# Substitutions in a minibinder designed against a DUF1428 domain-containing protein

Target, a DUF1428 domain-containing protein from Pseudomonadota: MTYFSGTVCAVPTANKQKYRDHAAKAWTIFRKYGATRMIETWGADVPRGKLTDFYGAVQAKEDETIVFSWIEWPDKPTSDAAWEKMMSDPEMEKMFDMPFDGTRMIYGGFTPVYERGAHSGADYYQGFLLAVPEKNRQVYAEMADEGWQMFEKLGALGMIENWGDYVPHGKLTDFYRATKAEDGEMPLFSWVAWPDRATCDAAAKQMEADMADFDMSRMPFDGMRMMWAGFEPLFDSADMARAA

Starting binder, 75 residues: MSEKERNKEIREEVAELFKIVKEKGLRSEEGKRAARRIAELLEESSGSKDPEMIKFRRKIAAEIIDFMLEEMTKR

Backbone model:
Amino acid sequence: MTYFSGTVCAVPTANKQKYRDHAAKAWTIFRKYGATRMIETWGADVPRGKLTDFYGAVQAKEDETIVFSWIEWPDKPTSDAAWEKMMSDPEMEKMFDMPFDGTRMIYGGFTPVYERGAHSGADYYQGFLLAVPEKNRQVYAEMADEGWQMFEKLGALGMIENWGDYVPHGKLTDFYRATKAEDGEMPLFSWVAWPDRATCDAAAKQMEADMADFDMSRMPFDGMRMMWAGFEPLFDSADMARAA
Amino acid sequence: MSEKERNKEIREEVAELFKIVKEKGLRSEEGKRAARRIAELLEESSGSKDPEMIKFRRKIAAEIIDFMLEEMTKR
């Protein structure tokens, strides 16, 4: 059963290439411990929000860009074992001098509750963070299928909804603060893969028009606390297999 | 010794060793030795179905990630 490490961080915009280079080094270590894919995406269309947004989620500074990233693992035990072993691996010295402030990074382990199509390998991604009442997990997954039918019709390549499995509280930032999660709610880490930004943007406009009369009280979560943004791929480990 | 008794010993030793790692850092030989011992102890308990051990391993993994992010941010 596939398992995901999800992360969001703020990276000095001037460090975009240094961040990509750092990601390539990180991948050699994650692959060693059984990771099957790693994708780093760079904020291209990241709006300010009323209650929540990606900038607040990671306390981003004016000269920083949001990065939305995941690591795919074949299963949860493989992911858990990897993190336990990496601390003692001398190759971790390759990860020192990160080109961003890691103390403001948010991260967690996630289990897919809904998955369709090719959610990785795309040229554009729409990333989502939200909090959902744990009691509504199944209802949320059912509504995600309805959402996928709309996304697919509008040209999406794939979609995944990731439910928090182990999402730690952080010292400065975490997914709970980011989403303003209330007691009994779990953060989700989700994305939709698109062939390009133009297709994503056109779909968003169409969905806004189609949903103008939608009864928001039927949502199994508080939509006012959901954030989303557009991201372009910066690093995809599948490309590294070809370039190595 | 029962699995639960051994698991409790492992949890206690890992907690003490992690204090050493936090204090000395992963750039020091003492910190590296403590980190290697933690890895050995967690490997010994891998696959355990003991609920207290499962809970501990999840907690320690998060603490390890936080520590490593802080360590990797330092110059």

The target site combined a hydrophobic surface (Trp83, Met87, Met92, Met95, Phe96, Met98, Tyr107, Tyr166) with acidic residues including Asp80 and Glu84. The binder's third helix made most of the contacts, and its first two helices also reached target Met87. All structures and effects described here came from structure prediction, and no binding was measured. Each trial modified the template, meaning the best design up to that point.

## 1. p.Lys59Arg/p.Ile65Val/p.Phe67Tyr/p.Met68Phe

For this variant, the predicted strength of binding persisted. In helix 3, Val65 kept isoleucine's contacts with target Trp83 and Tyr107, and Phe68 kept methionine's with target Met86, Met87 and Met92. Arg59 only grazed target Tyr166, while Tyr67 lost a marginal contact with target Met87. The hydrophobic replacements appeared tolerated, although opposing effects could have cancelled. The template was retained.

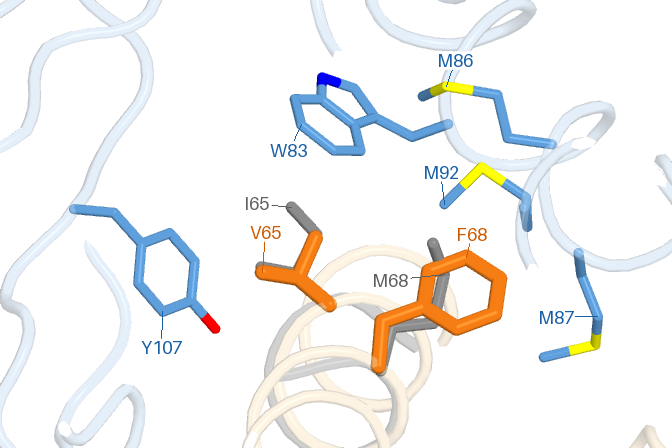
p.Met68Phe and p.Ile65Val with target Trp83, Met86, Met87, Met92 and Tyr107; old side chains are gray, new ones orange and target residues blue. Each close-up shows one of several predicted models, with close polar atoms joined by dashes; the discussion ignores those that don't recur across predictions.

## 2. p.Thr73Ser

Against the template, the p.Thr73Ser variant roughly tied on predicted affinity. Both residues offer a hydroxyl near the end of helix 3, and both hydrogen-bonded to the backbone of target Gly102, so threonine's methyl group seemed dispensable. The substitution was not kept.

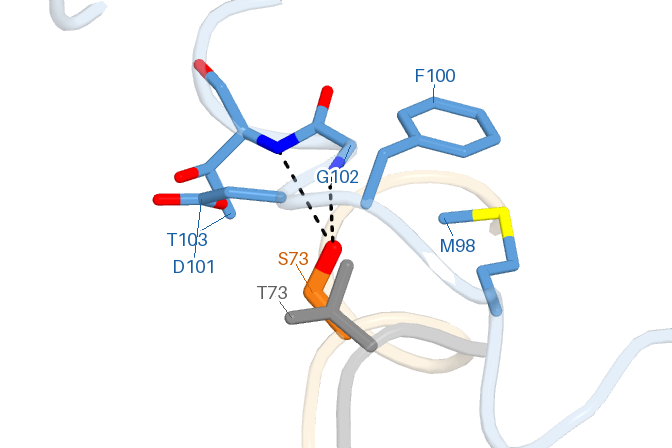
p.Thr73Ser with target Met98 and Phe100 to Thr103.

## 3. p.Asp66Gln

The sequence containing p.Asp66Gln was predicted to bind with about unchanged tightness. Asp66 in helix 3 had hydrogen-bonded to target Tyr107, whereas the longer, neutral glutamine only brushed target Tyr166 and His169. Binder Met72 lost its backbone hydrogen bonds, but new contacts from binder Ala61, Ala62 and Ile64 may have compensated. The template stayed.

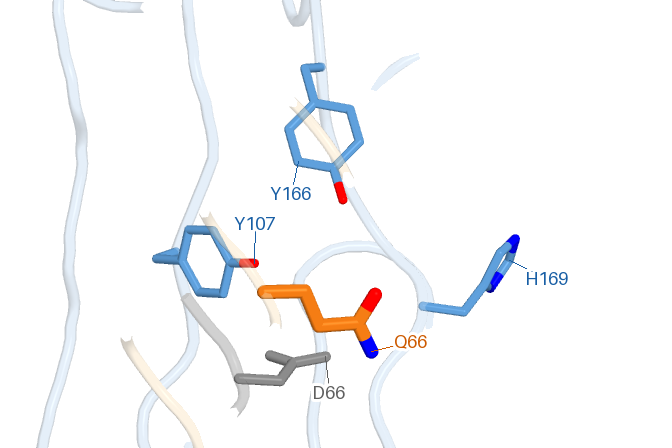
p.Asp66Gln with target Tyr107, Tyr166 and His169.

## 4. p.Met72Phe

With p.Met72Phe, the modelled interaction was reinforced. Met72, late in helix 3, had lain against target Met95, Phe96 and Met98, with backbone hydrogen bonds to Asp97 and Met98. Phenylalanine preserved all of these and also reached target Met92, which binder Met68 relinquished. The rigid ring probably filled this methionine-rich pocket better. Binder Arg58 and Ala62 also gained backbone hydrogen bonds to target Tyr166. This variant became the template.

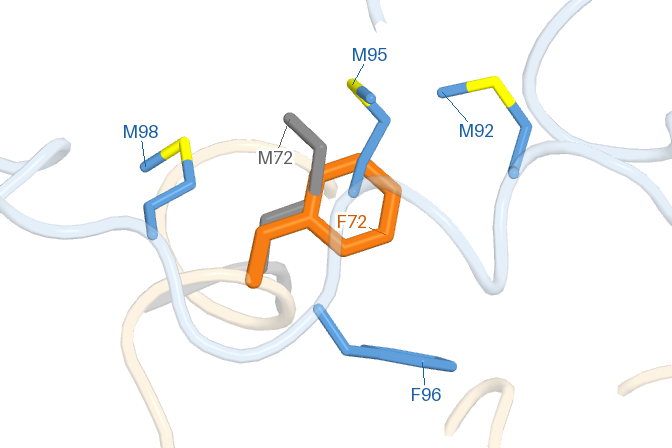
p.Met72Phe with target Met92, Met95, Phe96 and Met98.

## 5. p.Thr73Ser

On the Phe72 template, p.Thr73Ser rendered the binder more potent in predicted binding. Serine maintained the hydrogen bond to target Gly102 and added packing against target Met98. Since the same substitution had been neutral beside Met72, the smaller side chain may have helped only with phenylalanine next to it. Ser73 was carried forward.

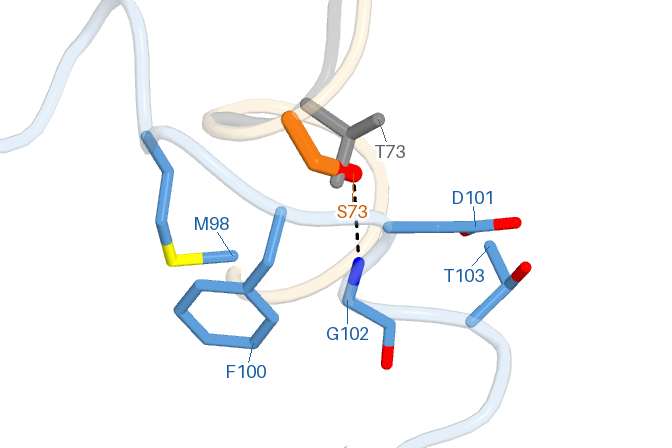
p.Thr73Ser with target Met98 and Phe100 to Thr103.

## 6. p.Phe72Val

When p.Phe72Val was evaluated, the result was a far looser predicted binder than the template. Valine touched target Met95, Phe96 and Met98, but lost Met92 and both backbone hydrogen bonds. Binder Arg58 also lost its hydrogen bonds to target Asp165 and Tyr166. A short, branched side chain probably underfilled a pocket that had accepted methionine and favored phenylalanine. Phe72 was retained.

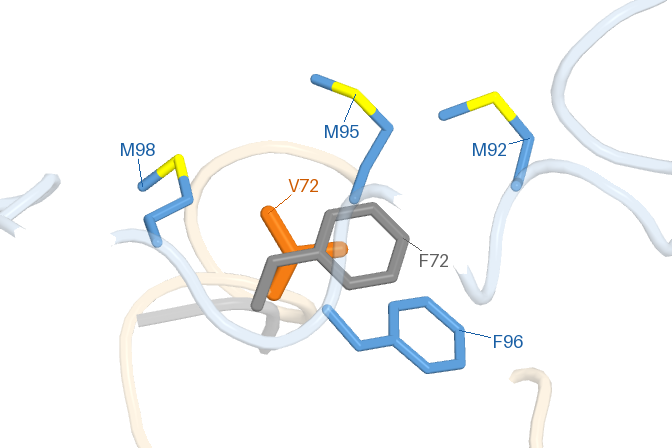
p.Phe72Val with target Met92, Met95, Phe96 and Met98.

## 7. p.Ala62Gly

For the p.Ala62Gly variant, the computed strength of binding shrank. Ala62, midway along helix 3, had rested against target Pro168 and made backbone hydrogen bonds to target Tyr107 and Tyr166. Glycine kept only the Tyr107 bond. Removing the methyl group may have loosened the local fit, and the substitution was dropped.

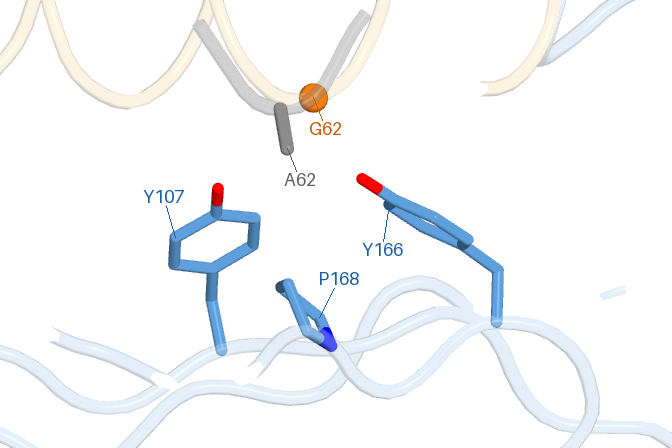
p.Ala62Gly with target Tyr107, Tyr166 and Pro168.

## 8. p.Ile64Met

The p.Ile64Met variant won against the template on predicted affinity. Isoleucine at this helix 3 position had contacted target Met87, and methionine reached both Met87 and Glu84. Its longer, flexible chain plausibly covered more of the target helix, including the nonpolar part of the glutamate. Met64 joined Phe72 and Ser73 in the template.

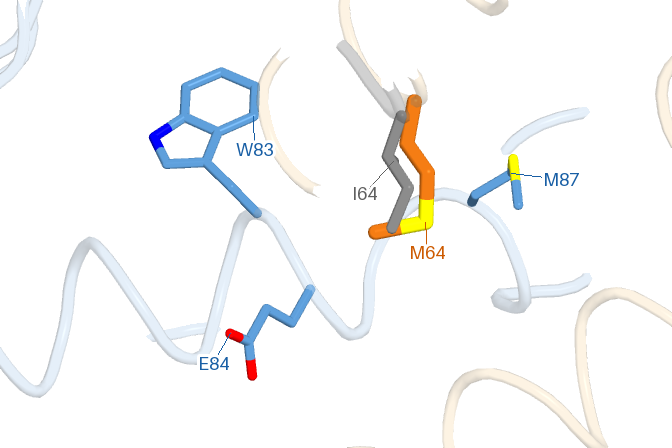
p.Ile64Met with target Trp83, Glu84 and Met87.

## 9. p.Glu43Val

The sequence containing p.Glu43Val was predicted to bind much more loosely. Glu43 in helix 2 had formed a salt bridge with target Lys85, whereas valine scarcely reached target Glu84. Binder Phe18, Val21 and Leu26 also lost contact with target Met87. This suggested a wider shift, perhaps because valine suits a polar helical surface poorly. Glu43 was kept.

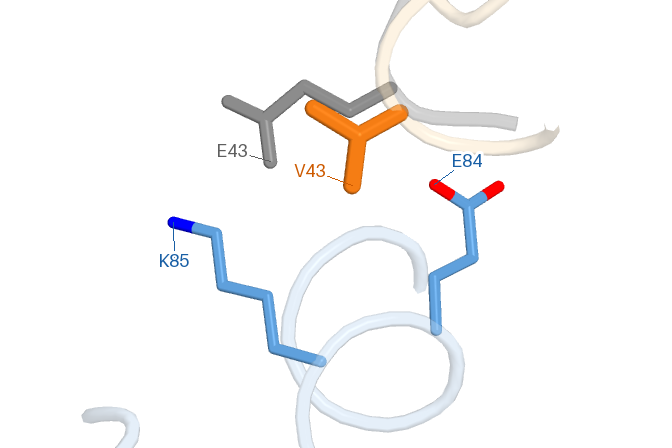
p.Glu43Val with target Glu84 and Lys85.

## 10. p.Ser45Ala

The modelled interaction was essentially undisturbed by p.Ser45Ala. Neither serine nor alanine at this helix 2 position made a persistent target contact, consistent with the neutral result. The template was unchanged.

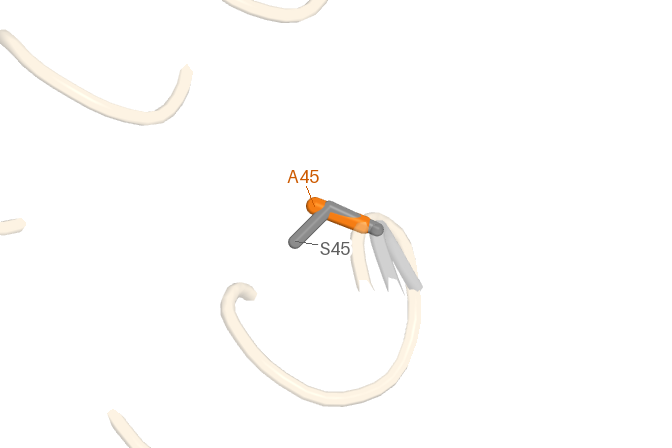
p.Ser45Ala, with no target residue near enough to be drawn.

## 11. p.Arg36Tyr

The substitution p.Arg36Tyr rendered the binder far less potent in predicted binding. Arginine and tyrosine alike barely reached target Ser88 from helix 2, so local contacts did not explain the loss. Elsewhere, binder Glu43 lost its bridge to target Lys85, and binder Glu71 left target Phe96. Arg36 was retained.

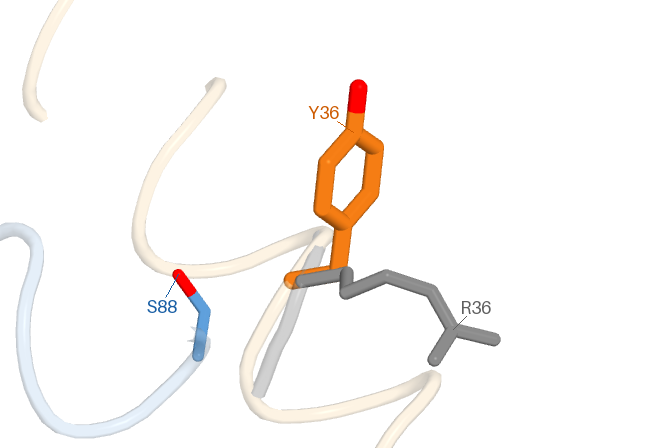
p.Arg36Tyr with target Ser88.

## 12. p.Leu26Trp

Evaluation of p.Leu26Trp gave a much looser predicted binder than the template. Leu26, in the loop after helix 1, had packed against target Met87. Tryptophan added target Pro90, Met92 and Phe96, plus a hydrogen bond to the Met87 backbone. However, binder Val21 and Ala35 lost Met87, and Ala35 also lost target Ser88. The bulky ring probably gained its contacts by displacing its neighbors, and it was not adopted.

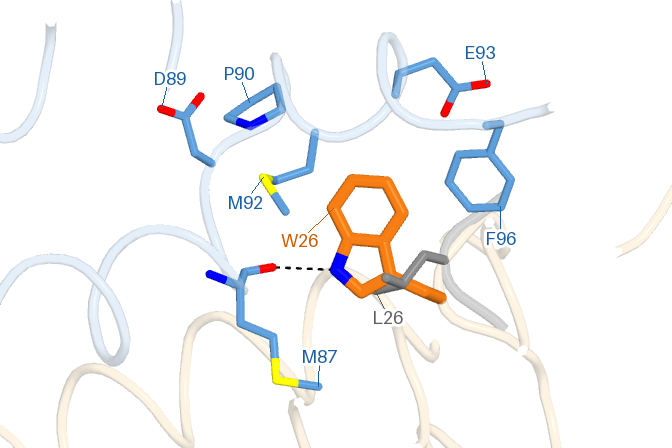
p.Leu26Trp with target Met87, Asp89, Pro90, Met92, Glu93 and Phe96.

## 13. p.Ala62Gly

For p.Ala62Gly on the Met64 template, the predicted strength of binding held roughly level. Glycine again lost target Pro168, but this time kept the backbone hydrogen bonds to both target Tyr107 and Tyr166. The Tyr166 bond may therefore have mattered more than the methyl contact in trial 7. Ala62 remained.

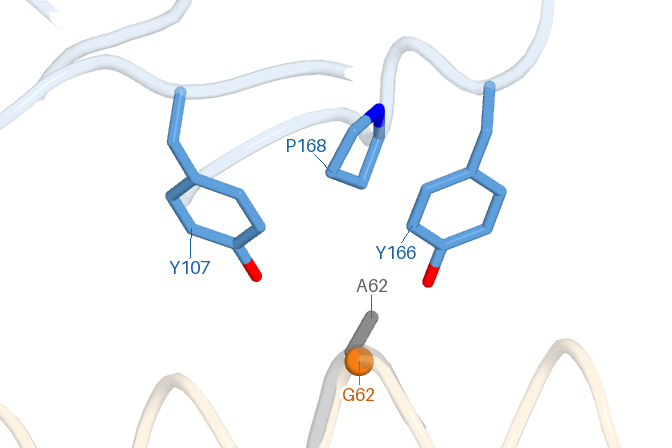
p.Ala62Gly with target Tyr107, Tyr166 and Pro168.

## 14. p.Ala35Val

Compared with the template, the p.Ala35Val variant lost on predicted affinity. Like alanine, valine in helix 2 contacted target Met87 and Ser88, but binder Phe18, Val21 and Leu26 all lost Met87. The added bulk probably held that cluster away from the target, and Ala35 was kept.

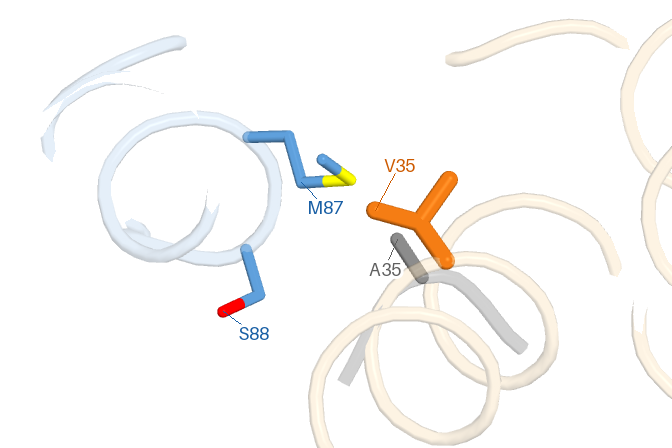
p.Ala35Val with target Met87 and Ser88.

## 15. p.Glu43Asp

The sequence containing p.Glu43Asp was predicted to bind about as tightly as the template. The shorter aspartate gave up the salt bridge and only grazed target Lys85. The bridge thus seemed expendable, and the penalty for valine more likely reflected its nonpolar, branched character. The template was retained.

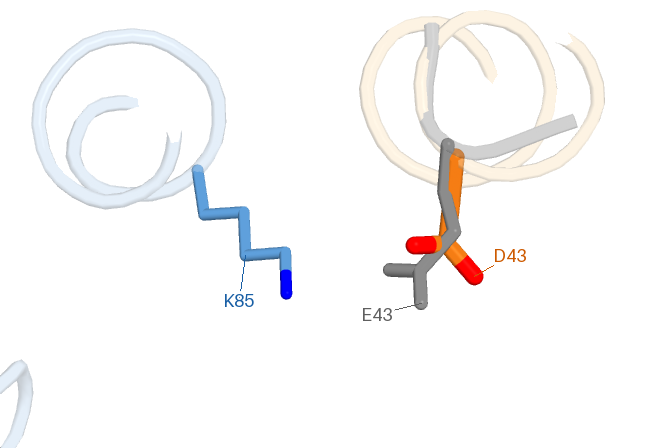
p.Glu43Asp with target Lys85.

## 16. p.Leu69Pro

Owing to p.Leu69Pro, the modelled interaction was severely undermined. Proline touched target Gly102, Met105 and Tyr107, as leucine had. However, it lacks the amide hydrogen needed within a helix and probably distorted helix 3. Consistent with this, binder Arg58 lost its hydrogen bonds to target Asp165 and Tyr166. Leu69 stayed.

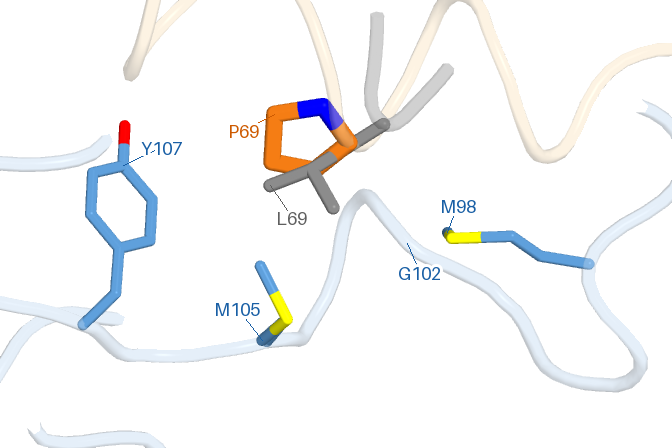
p.Leu69Pro with target Met98, Gly102, Met105 and Tyr107.

## 17. p.Ala15Leu/p.Ser45Ala/p.Ile60Met/p.Ala61Arg

Together, these substitutions rendered the binder more potent in predicted binding. Binder positions 15, 45 and 60 had no lasting target contact before or after. In helix 3, Ala61 had only skimmed target Tyr166, whereas Arg61 packed against and formed salt bridges with target Asp80 and Glu84, despite lying near the positive target Lys76. Binder Arg27 replaced Lys32 as the partner of target Glu93, and the Glu43 bridge was lost. Charge pairing by Arg61 was a plausible contributor, but it was never tested alone, and effects on the binder's own fold remained possible. All four substitutions were adopted.

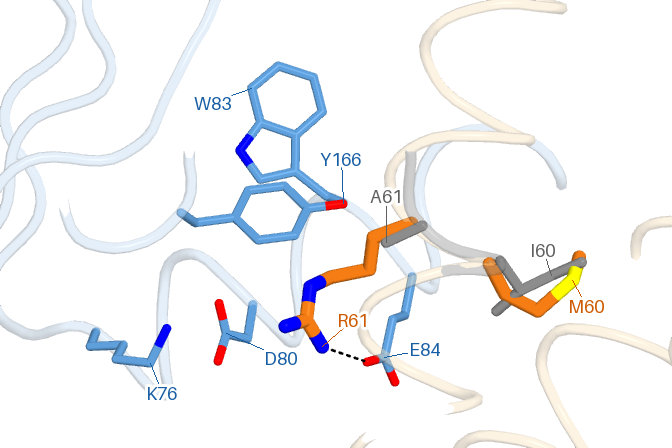
p.Ala61Arg and p.Ile60Met with target Lys76, Asp80, Trp83, Glu84 and Tyr166.

## Final design and requirements of the site

The best design carried p.Ala15Leu/p.Ser45Ala/p.Ile60Met/p.Ala61Arg/p.Ile64Met/p.Met72Phe/p.Thr73Ser. It was predicted to bind far better than the starting design, with a confidently modelled interface.

Final binder: MSEKERNKEIREEVLELFKIVKEKGLRSEEGKRAARRIAELLEEASGSKDPEMIKFRRKMRAEMIDFMLEEFSKR

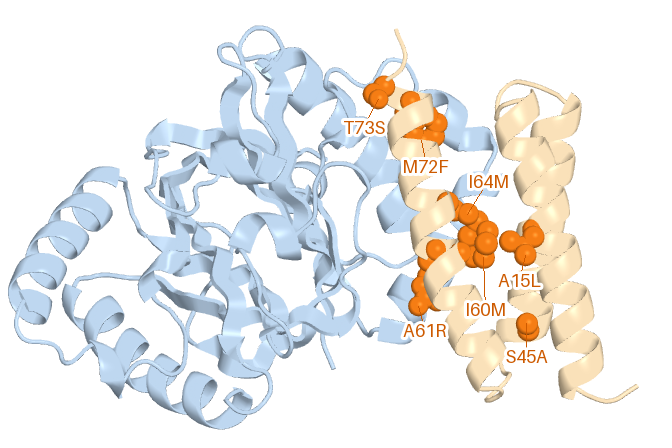
The final complex, with the target pale blue, the binder pale orange and side chains differing from the start as orange spheres.

The predictions favored an unbroken third helix with a hydrophobic face: an aromatic ring at binder position 72 for the pocket around target Met92 and Phe96, a flexible methionine at 64, and nonpolar residues at 65, 68 and 69. Beside Phe72, a small hydroxyl side chain was preferred at 73. At the other end of this face, the best model placed binder Arg57 and Arg61 against the target's Asp80/Glu84 patch, with binder Arg58 and Ala62 hydrogen-bonded to target Tyr166.

Around target Met87, the predictions favored the existing close fit of binder Phe18, Val21, Leu26 and Ala35. They also favored an acidic residue over valine at 43, and arginine over tyrosine at 36. The changes to avoid were added bulk at 26 or 35, a short side chain at 72, proline at 69 and, less consistently, glycine at 62.